The binder covers a patch of β-strands, the loops beside them and part of a helix on a profilin-superfamily protein from Hexamita inflata (the sequence may be a single domain). This surface mixes tyrosines, prolines and other nonpolar side chains with glutamines and scattered charges. All structures and binding changes described here are computed predictions, not observations.

Target sequence: MISTGYAIMTIEEQKCNILTQNNIKFDEQNLLKLLVTREQAITIGMKINDQRYEVYQYEKKDGELQIQGRTQSMESGFAVVVIDKHLAITYYDYPLLAPSCIKWVKEQLIQVMKK

Starting antibody Fv: VH: EVQLVESGGGLIQPGGSLRLSCVVSGFTVSKYAMSWIRQAPGKGLEWVSVIDKNGDTYYADSVKGRFTISRDSSQNTLYLQMNSLRAEDTAVYYCARESFSINAWGQGTLVTVSS VL: DIQMTQSPSPLSASVGDRVTITCQASQDIFMYLNWYQQKPGKAPKLLIHDASNLAAGVPSRFSGSGSGTDFTFTISSLQPEDIATYYCQQVYDMPSTFGGGTKVEIK

Numbering runs sequentially along each chain and follows no antibody scheme. Each trial is compared with the parent, the best design up to that point.

## Trial 1: CDR-H3

Heavy-chain p.Ser99Gly is a predicted gain for binding. Serine hydrogen-bonds to the backbone of target Met74 and rests against Met74 and Glu75, whereas glycine only grazes target Met74 and Tyr94. Heavy-chain Glu98 loses its hydrogen bond to target Tyr94 and Phe100 its packing on Met74, while heavy-chain Asn103 gains a bond to the target Gln72 backbone. These contacts hardly explain a gain; glycine may let the loop settle with less strain. It is carried forward.

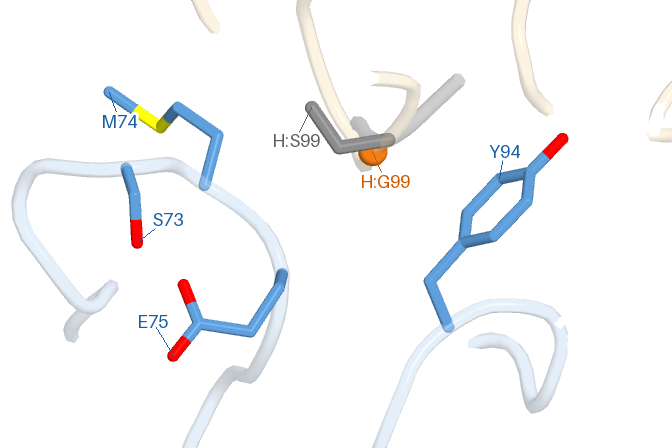
Heavy-chain p.Ser99Gly near target Met74, Glu75 and Tyr94, with the old side chain gray, the new one orange and target residues blue. Dashes in these pictures mark polar contacts in a single prediction; the text counts only contacts that most of the models share.

## Trial 2: CDR-H3 and CDR-L3

Predicted binding verdict for heavy-chain p.Gly99Leu + light-chain p.Val91Tyr: greatly worsened. The original residues make only glancing contact, glycine with target Met74 and Tyr94, valine with target Leu97. The variant cannot be placed on the target with confidence. Crowding is plausible at either position, and the parent stays.

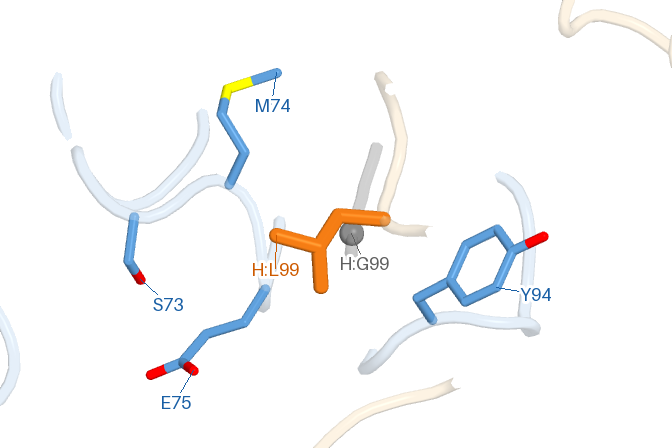
Heavy-chain p.Gly99Leu near target Met74, Glu75 and Tyr94.

## Trial 3: CDR-H3

The heavy-chain p.Glu98Asp variant is predicted to bind more tightly than the parent. Glutamate only packs against target Tyr94; aspartate keeps that contact and restores a hydrogen bond. The shorter side chain probably holds its carboxylate at a better distance from the tyrosine. Elsewhere, light-chain His49 replaces Asp50 against target Tyr56, and the heavy-chain Asn103 bond disappears. This variant becomes the parent.

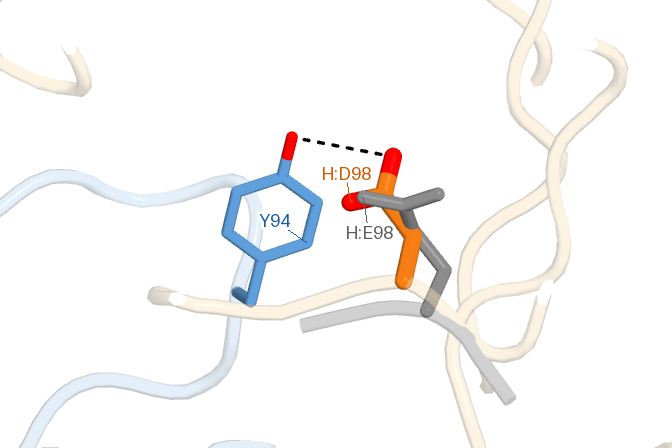
Heavy-chain p.Glu98Asp beside target Tyr94.

## Trial 4: CDR-H3 and CDR-L1

With heavy-chain p.Ser101Ala + light-chain p.Met31Phe, modelled binding gets better. Alanine packs against target Met74, which serine only brushes, giving that greasy side chain a nonpolar neighbour. Phenylalanine keeps methionine's contact with target Gln57 and extends to Gln68. The heavy-chain Asn103 bond also returns. This trial cannot divide the credit, and both substitutions are kept.

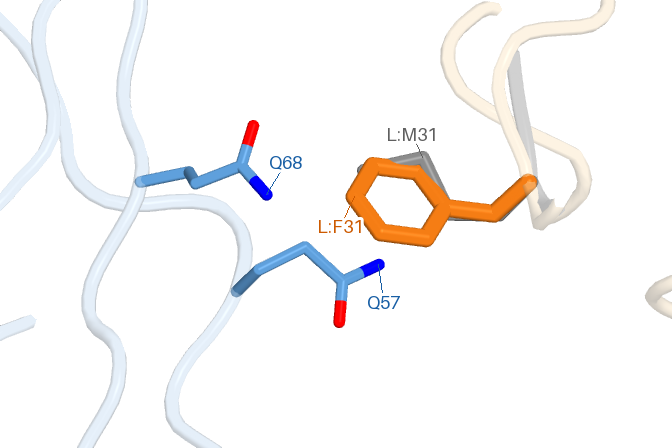
Light-chain p.Met31Phe beside target Gln57 and Gln68.

## Trial 5: light-chain framework

Calculations indicate that light-chain p.His49Gln strongly disfavors complex formation. Histidine lies against both target Tyr56 and Met74, while glutamine retains only Met74. Heavy-chain Phe100 regains contact with Met74, and Asn103 loses its bond. A flat ring seems to suit target Tyr56 better than a flexible amide does. Histidine stays.

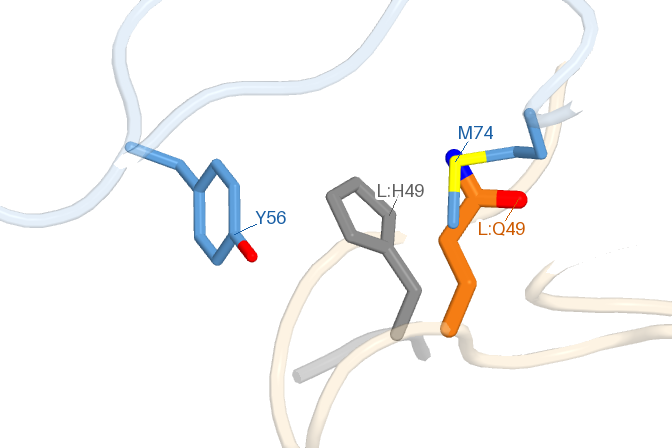
Light-chain p.His49Gln with target Tyr56 and Met74.

## Trial 6: CDR-L3

For predicted binding, light-chain p.Val91Ile is inconsequential. Valine skims target Tyr94 and Leu97, and isoleucine skims only Leu97. The extra carbon apparently fits without making useful contact. The parent is unchanged.

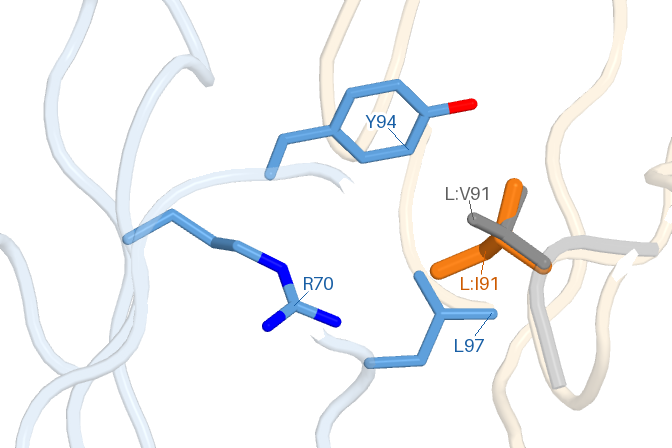
Light-chain p.Val91Ile near target Arg70, Tyr94 and Leu97.

## Trial 7: CDR-L3

Light-chain p.Tyr92His + p.Met94Tyr is a predicted loss for binding. Histidine packs on target Pro99, as the original tyrosine does. The new tyrosine keeps methionine's contact with target Leu97, and adds packing and a backbone hydrogen bond at Pro95. The added contacts do not explain the loss, though the smaller histidine may cover its proline less well. Neither substitution is kept.

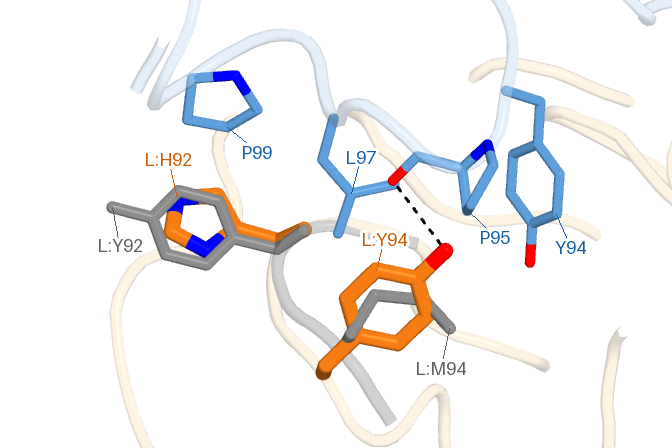
Light-chain p.Tyr92His + p.Met94Tyr with target Tyr94, Pro95, Leu97 and Pro99.

## Trial 8: CDR-H1

Predicted binding verdict for heavy-chain p.Ala33Ser: steady. Both residues sit against target Tyr94, and serine adds a hydrogen bond to its backbone. That bond may only repay the cost of taking a hydroxyl out of water. Alanine remains.

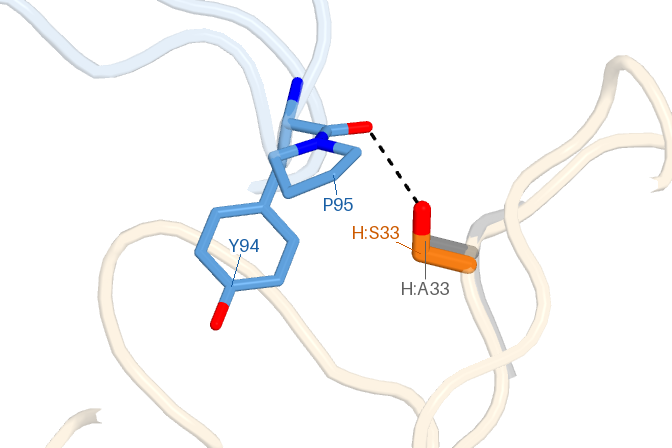
Heavy-chain p.Ala33Ser beside target Tyr94 and Pro95.

## Trial 9: CDR-H2

The heavy-chain p.Lys53Arg variant is expected to bind about as tightly as the parent. Either side chain packs against target Asp93 and forms a salt bridge with it, so the shared positive charge appears sufficient. The heavy-chain Asn103 bond drops out at no evident cost. Lysine is retained.

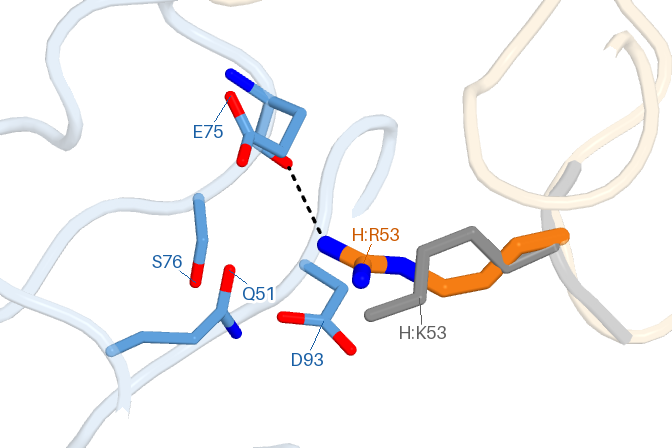
Heavy-chain p.Lys53Arg near target Glu75, Ser76 and Asp93.

## Trial 10: CDR-H3 and CDR-L3

With heavy-chain p.Arg97Tyr + light-chain p.Val91Phe, modelled binding gets worse. Tyrosine packs on target Ser73, which arginine scarcely reaches. Phenylalanine makes only light contact, with target Arg70 and Leu97 in place of Tyr94 and Leu97. Heavy-chain Phe100 loses target Glu75, and the Asn103 bond moves from target Gln72 to Ser73. Either new ring could be nudging CDR-H3 out of place. The pair is dropped.

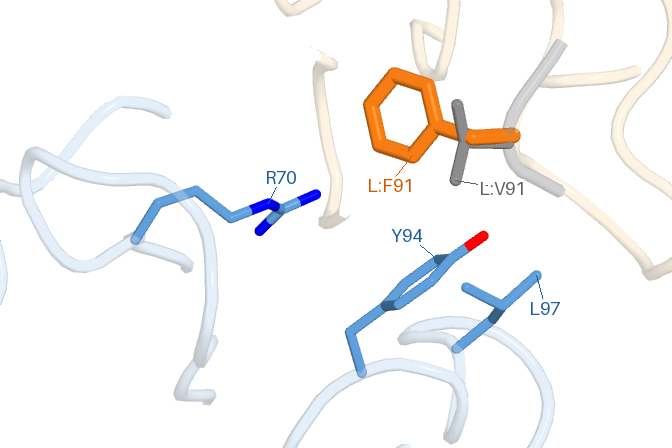
Light-chain p.Val91Phe near target Arg70, Tyr94 and Leu97.

## Trial 11: CDR-H2 and CDR-L1

Calculations indicate that heavy-chain p.Lys53Tyr + light-chain p.Tyr32Phe strongly disfavors complex formation. The new tyrosine trades the salt bridge with target Asp93 for a hydrogen bond, packs on target Met1 and bonds to the Ile2 backbone. Phenylalanine still covers target Ala98 and Pro99 but, lacking a hydroxyl, loses the hydrogen bond and packing with Gln68. Heavy-chain Phe100 and light-chain Met94 both leave target Leu97, and light-chain Phe31 leaves Gln57. Either lost polar anchor could be responsible, and the parent stands.

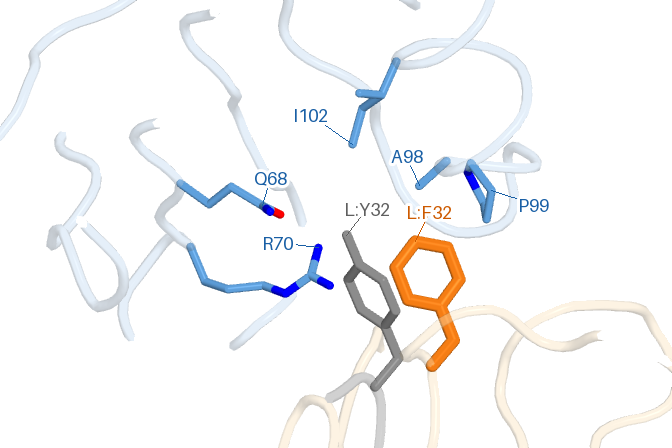
Light-chain p.Tyr32Phe near target Gln68, Arg70, Ala98 and Pro99.

## Trial 12: CDR-L2

For predicted binding, light-chain p.Asp50Trp is harmful. Aspartate forms a salt bridge with target Arg70; tryptophan instead spreads over target Tyr56, Gln68 and Arg70. Light-chain His49 gains a hydrogen bond to Arg70, while Phe31 loses Gln68 and the heavy-chain Asn103 bond breaks. Broader packing seems a poor exchange for balancing the arginine's charge. Aspartate stays.

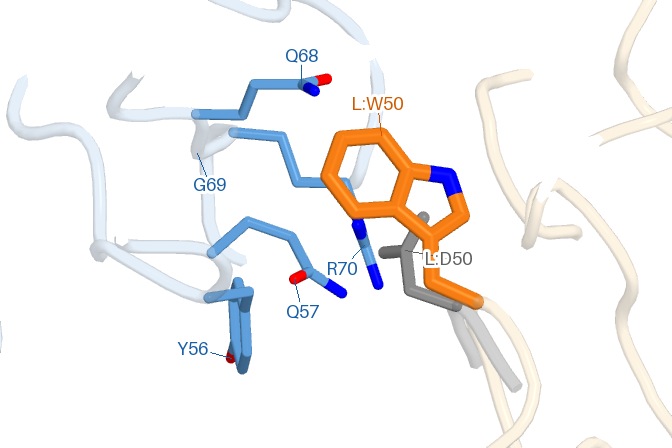
Light-chain p.Asp50Trp with target Tyr56, Gln68 and Arg70.

## Trial 13: CDR-H3

Heavy-chain p.Gly99Val is a large predicted loss for binding. Glycine's faint contact with target Met74 and Tyr94 gives way to a complex with no reliable modelled arrangement. Here position 99 changes alone, so it is enough to cause the loss. A branched side chain probably crowds the target or restricts the loop backbone. Glycine is kept.

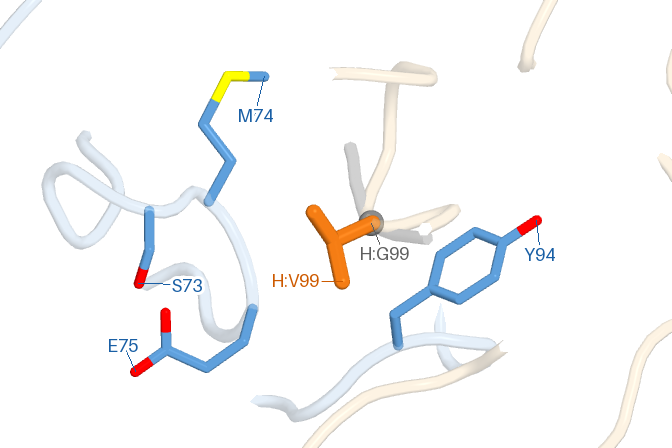
Heavy-chain p.Gly99Val near target Met74, Glu75 and Tyr94.

## Trial 14: CDR-H3 and CDR-L3

Predicted binding verdict for heavy-chain p.Gly99His + light-chain p.Tyr92Phe: much worsened. In the parent, glycine lies close to target Met74 and Tyr94, and tyrosine packs on target Pro99. The variant's position is too uncertain to assign contacts. Trial 13 makes histidine the likelier cause, but the effect of removing the tyrosine hydroxyl is unknown. Neither goes forward.

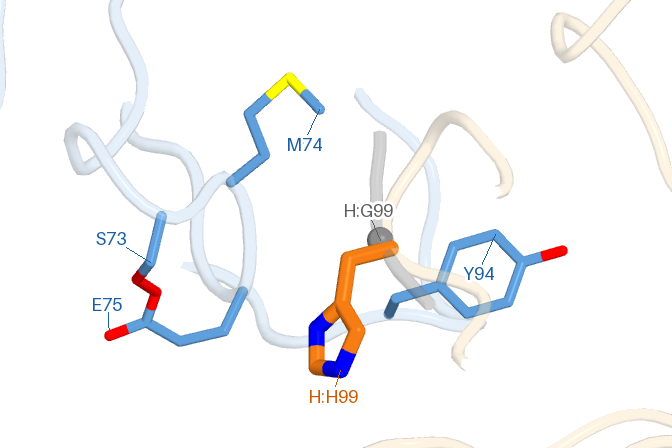
Heavy-chain p.Gly99His near target Met74, Glu75 and Tyr94.

## Trial 15: CDR-L2 and CDR-L3

The light-chain p.Asn53Tyr + p.Ser96Val variant is predicted to bind more tightly than the parent. Like asparagine, tyrosine packs against target Tyr56, and it adds a hydrogen bond to that residue's backbone. Valine just reaches target Tyr94, where serine has no lasting target contact. The heavy-chain Asn103 bond to target Gln72 is lost. The tyrosine makes the more visible change, but valine could also help by firming up its loop. Both join the parent.

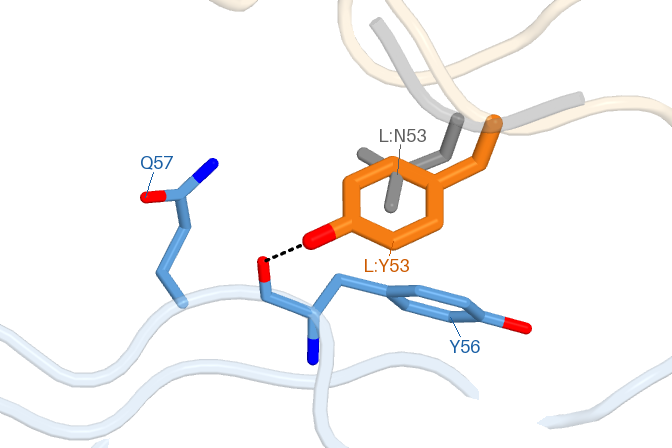
Light-chain p.Asn53Tyr beside target Tyr56 and Gln57.

## Trial 16: CDR-L1

With the reversion light-chain p.Phe31Met, modelled binding stays about where it is. Methionine keeps the contact with target Gln57 and gives up Gln68. The ring therefore seems dispensable, suggesting that heavy-chain Ala101 supplies the gain in trial 4, although the parent has since changed. Phenylalanine remains.

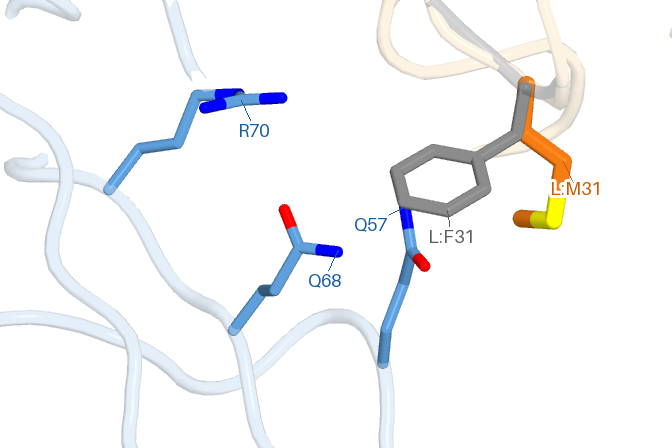
Light-chain p.Phe31Met near target Gln57, Gln68 and Arg70.

## Trial 17: CDR-H3

Calculations indicate that heavy-chain p.Asp98Tyr strongly disfavors complex formation. Tyrosine still packs on target Tyr94 but loses aspartate's hydrogen bond, and heavy-chain Val50 comes away from target Pro95. Together with trial 3, this points to a site suited to a short hydrogen-bond acceptor. Aspartate is retained.

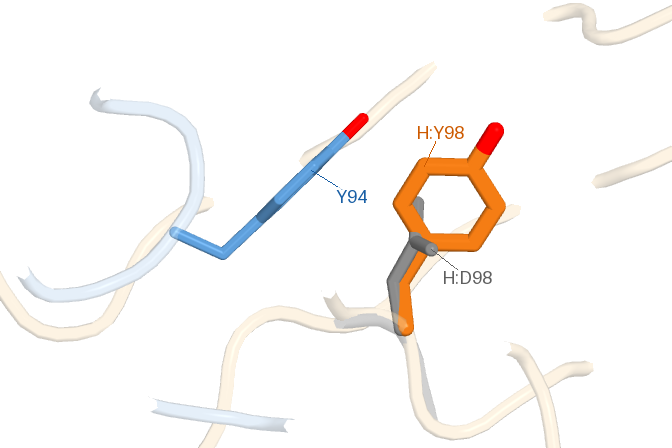
Heavy-chain p.Asp98Tyr beside target Tyr94.

## Trial 18: CDR-H3 and CDR-L1

For predicted binding, heavy-chain p.Gly99Arg + light-chain p.Phe31Ile is harmful. Arginine packs on target Met74 and Glu75, which glycine only skims, and forms a salt bridge with Glu75. However, heavy-chain Tyr32 and Phe100 lose Glu75, and Phe100 exchanges its backbone hydrogen bond with Met74 for packing. Isoleucine contacts target Tyr56 in place of Gln57 and Gln68, with its light-chain neighbours shifting too. Flexible arginine may find room at the expense of the loop's fit, but the two effects cannot be separated. The parent stays.

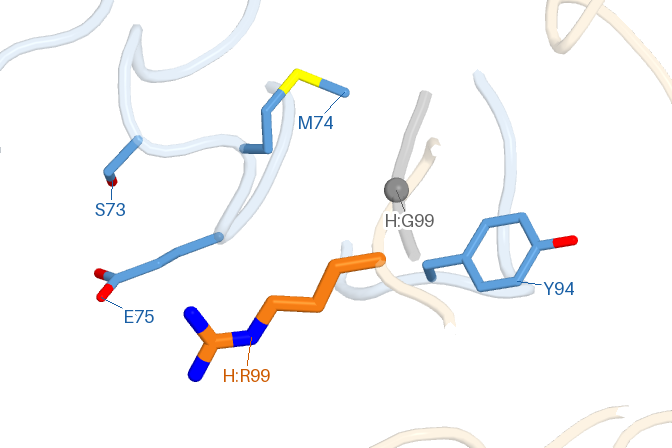
Heavy-chain p.Gly99Arg near target Met74, Glu75 and Tyr94.

## The final design

The best design comes from trial 15 and carries heavy-chain p.Glu98Asp + p.Ser99Gly + p.Ser101Ala and light-chain p.Met31Phe + p.Asn53Tyr + p.Ser96Val. It is predicted to bind far better than the starting Fv, with a confidently modelled interface.

Final sequence: VH: EVQLVESGGGLIQPGGSLRLSCVVSGFTVSKYAMSWIRQAPGKGLEWVSVIDKNGDTYYADSVKGRFTISRDSSQNTLYLQMNSLRAEDTAVYYCARDGFAINAWGQGTLVTVSS VL: DIQMTQSPSPLSASVGDRVTITCQASQDIFFYLNWYQQKPGKAPKLLIHDASYLAAGVPSRFSGSGSGTDFTFTISSLQPEDIATYYCQQVYDMPVTFGGGTKVEIK

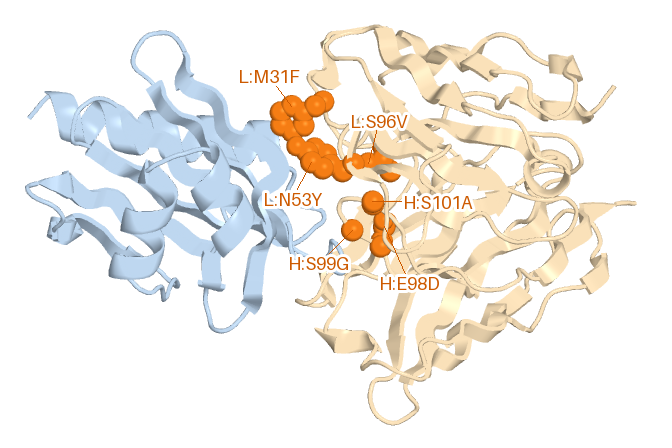
The whole final complex, with the target pale blue, the binder pale orange and side chains that differ from the start as orange spheres.

## What the target wants

The predictions favor a compact CDR-H3: a short acid at heavy-chain 98 for target Tyr94, glycine at 99 and, probably, a small nonpolar residue at 101 against target Met74. Heavy-chain Phe100, never substituted, sits centrally among target Arg70, Tyr92, Tyr94 and Leu97 and bonds to the Met74 backbone.

Around this loop, they favor an acid at light-chain 50 for target Arg70 and a ring at light-chain 49 for target Tyr56. Paired substitutions give more tentative support to light-chain tyrosines at 53 for target Tyr56, at 32 for Gln68 and at 92 for Pro99, and to valine at light-chain 96. Lysine or arginine serves at heavy-chain 53 opposite target Asp93. Conservative alternatives also fit at heavy-chain 33 (alanine or serine), light-chain 31 (methionine or phenylalanine) and light-chain 91 (valine or isoleucine).

The predictions argue against bulk at heavy-chain 98 and 99, against trading the existing salt bridges for aromatic packing and, less certainly, against rings at light-chain 91. On this surface, an added contact appears worthwhile only if the surrounding fit survives it.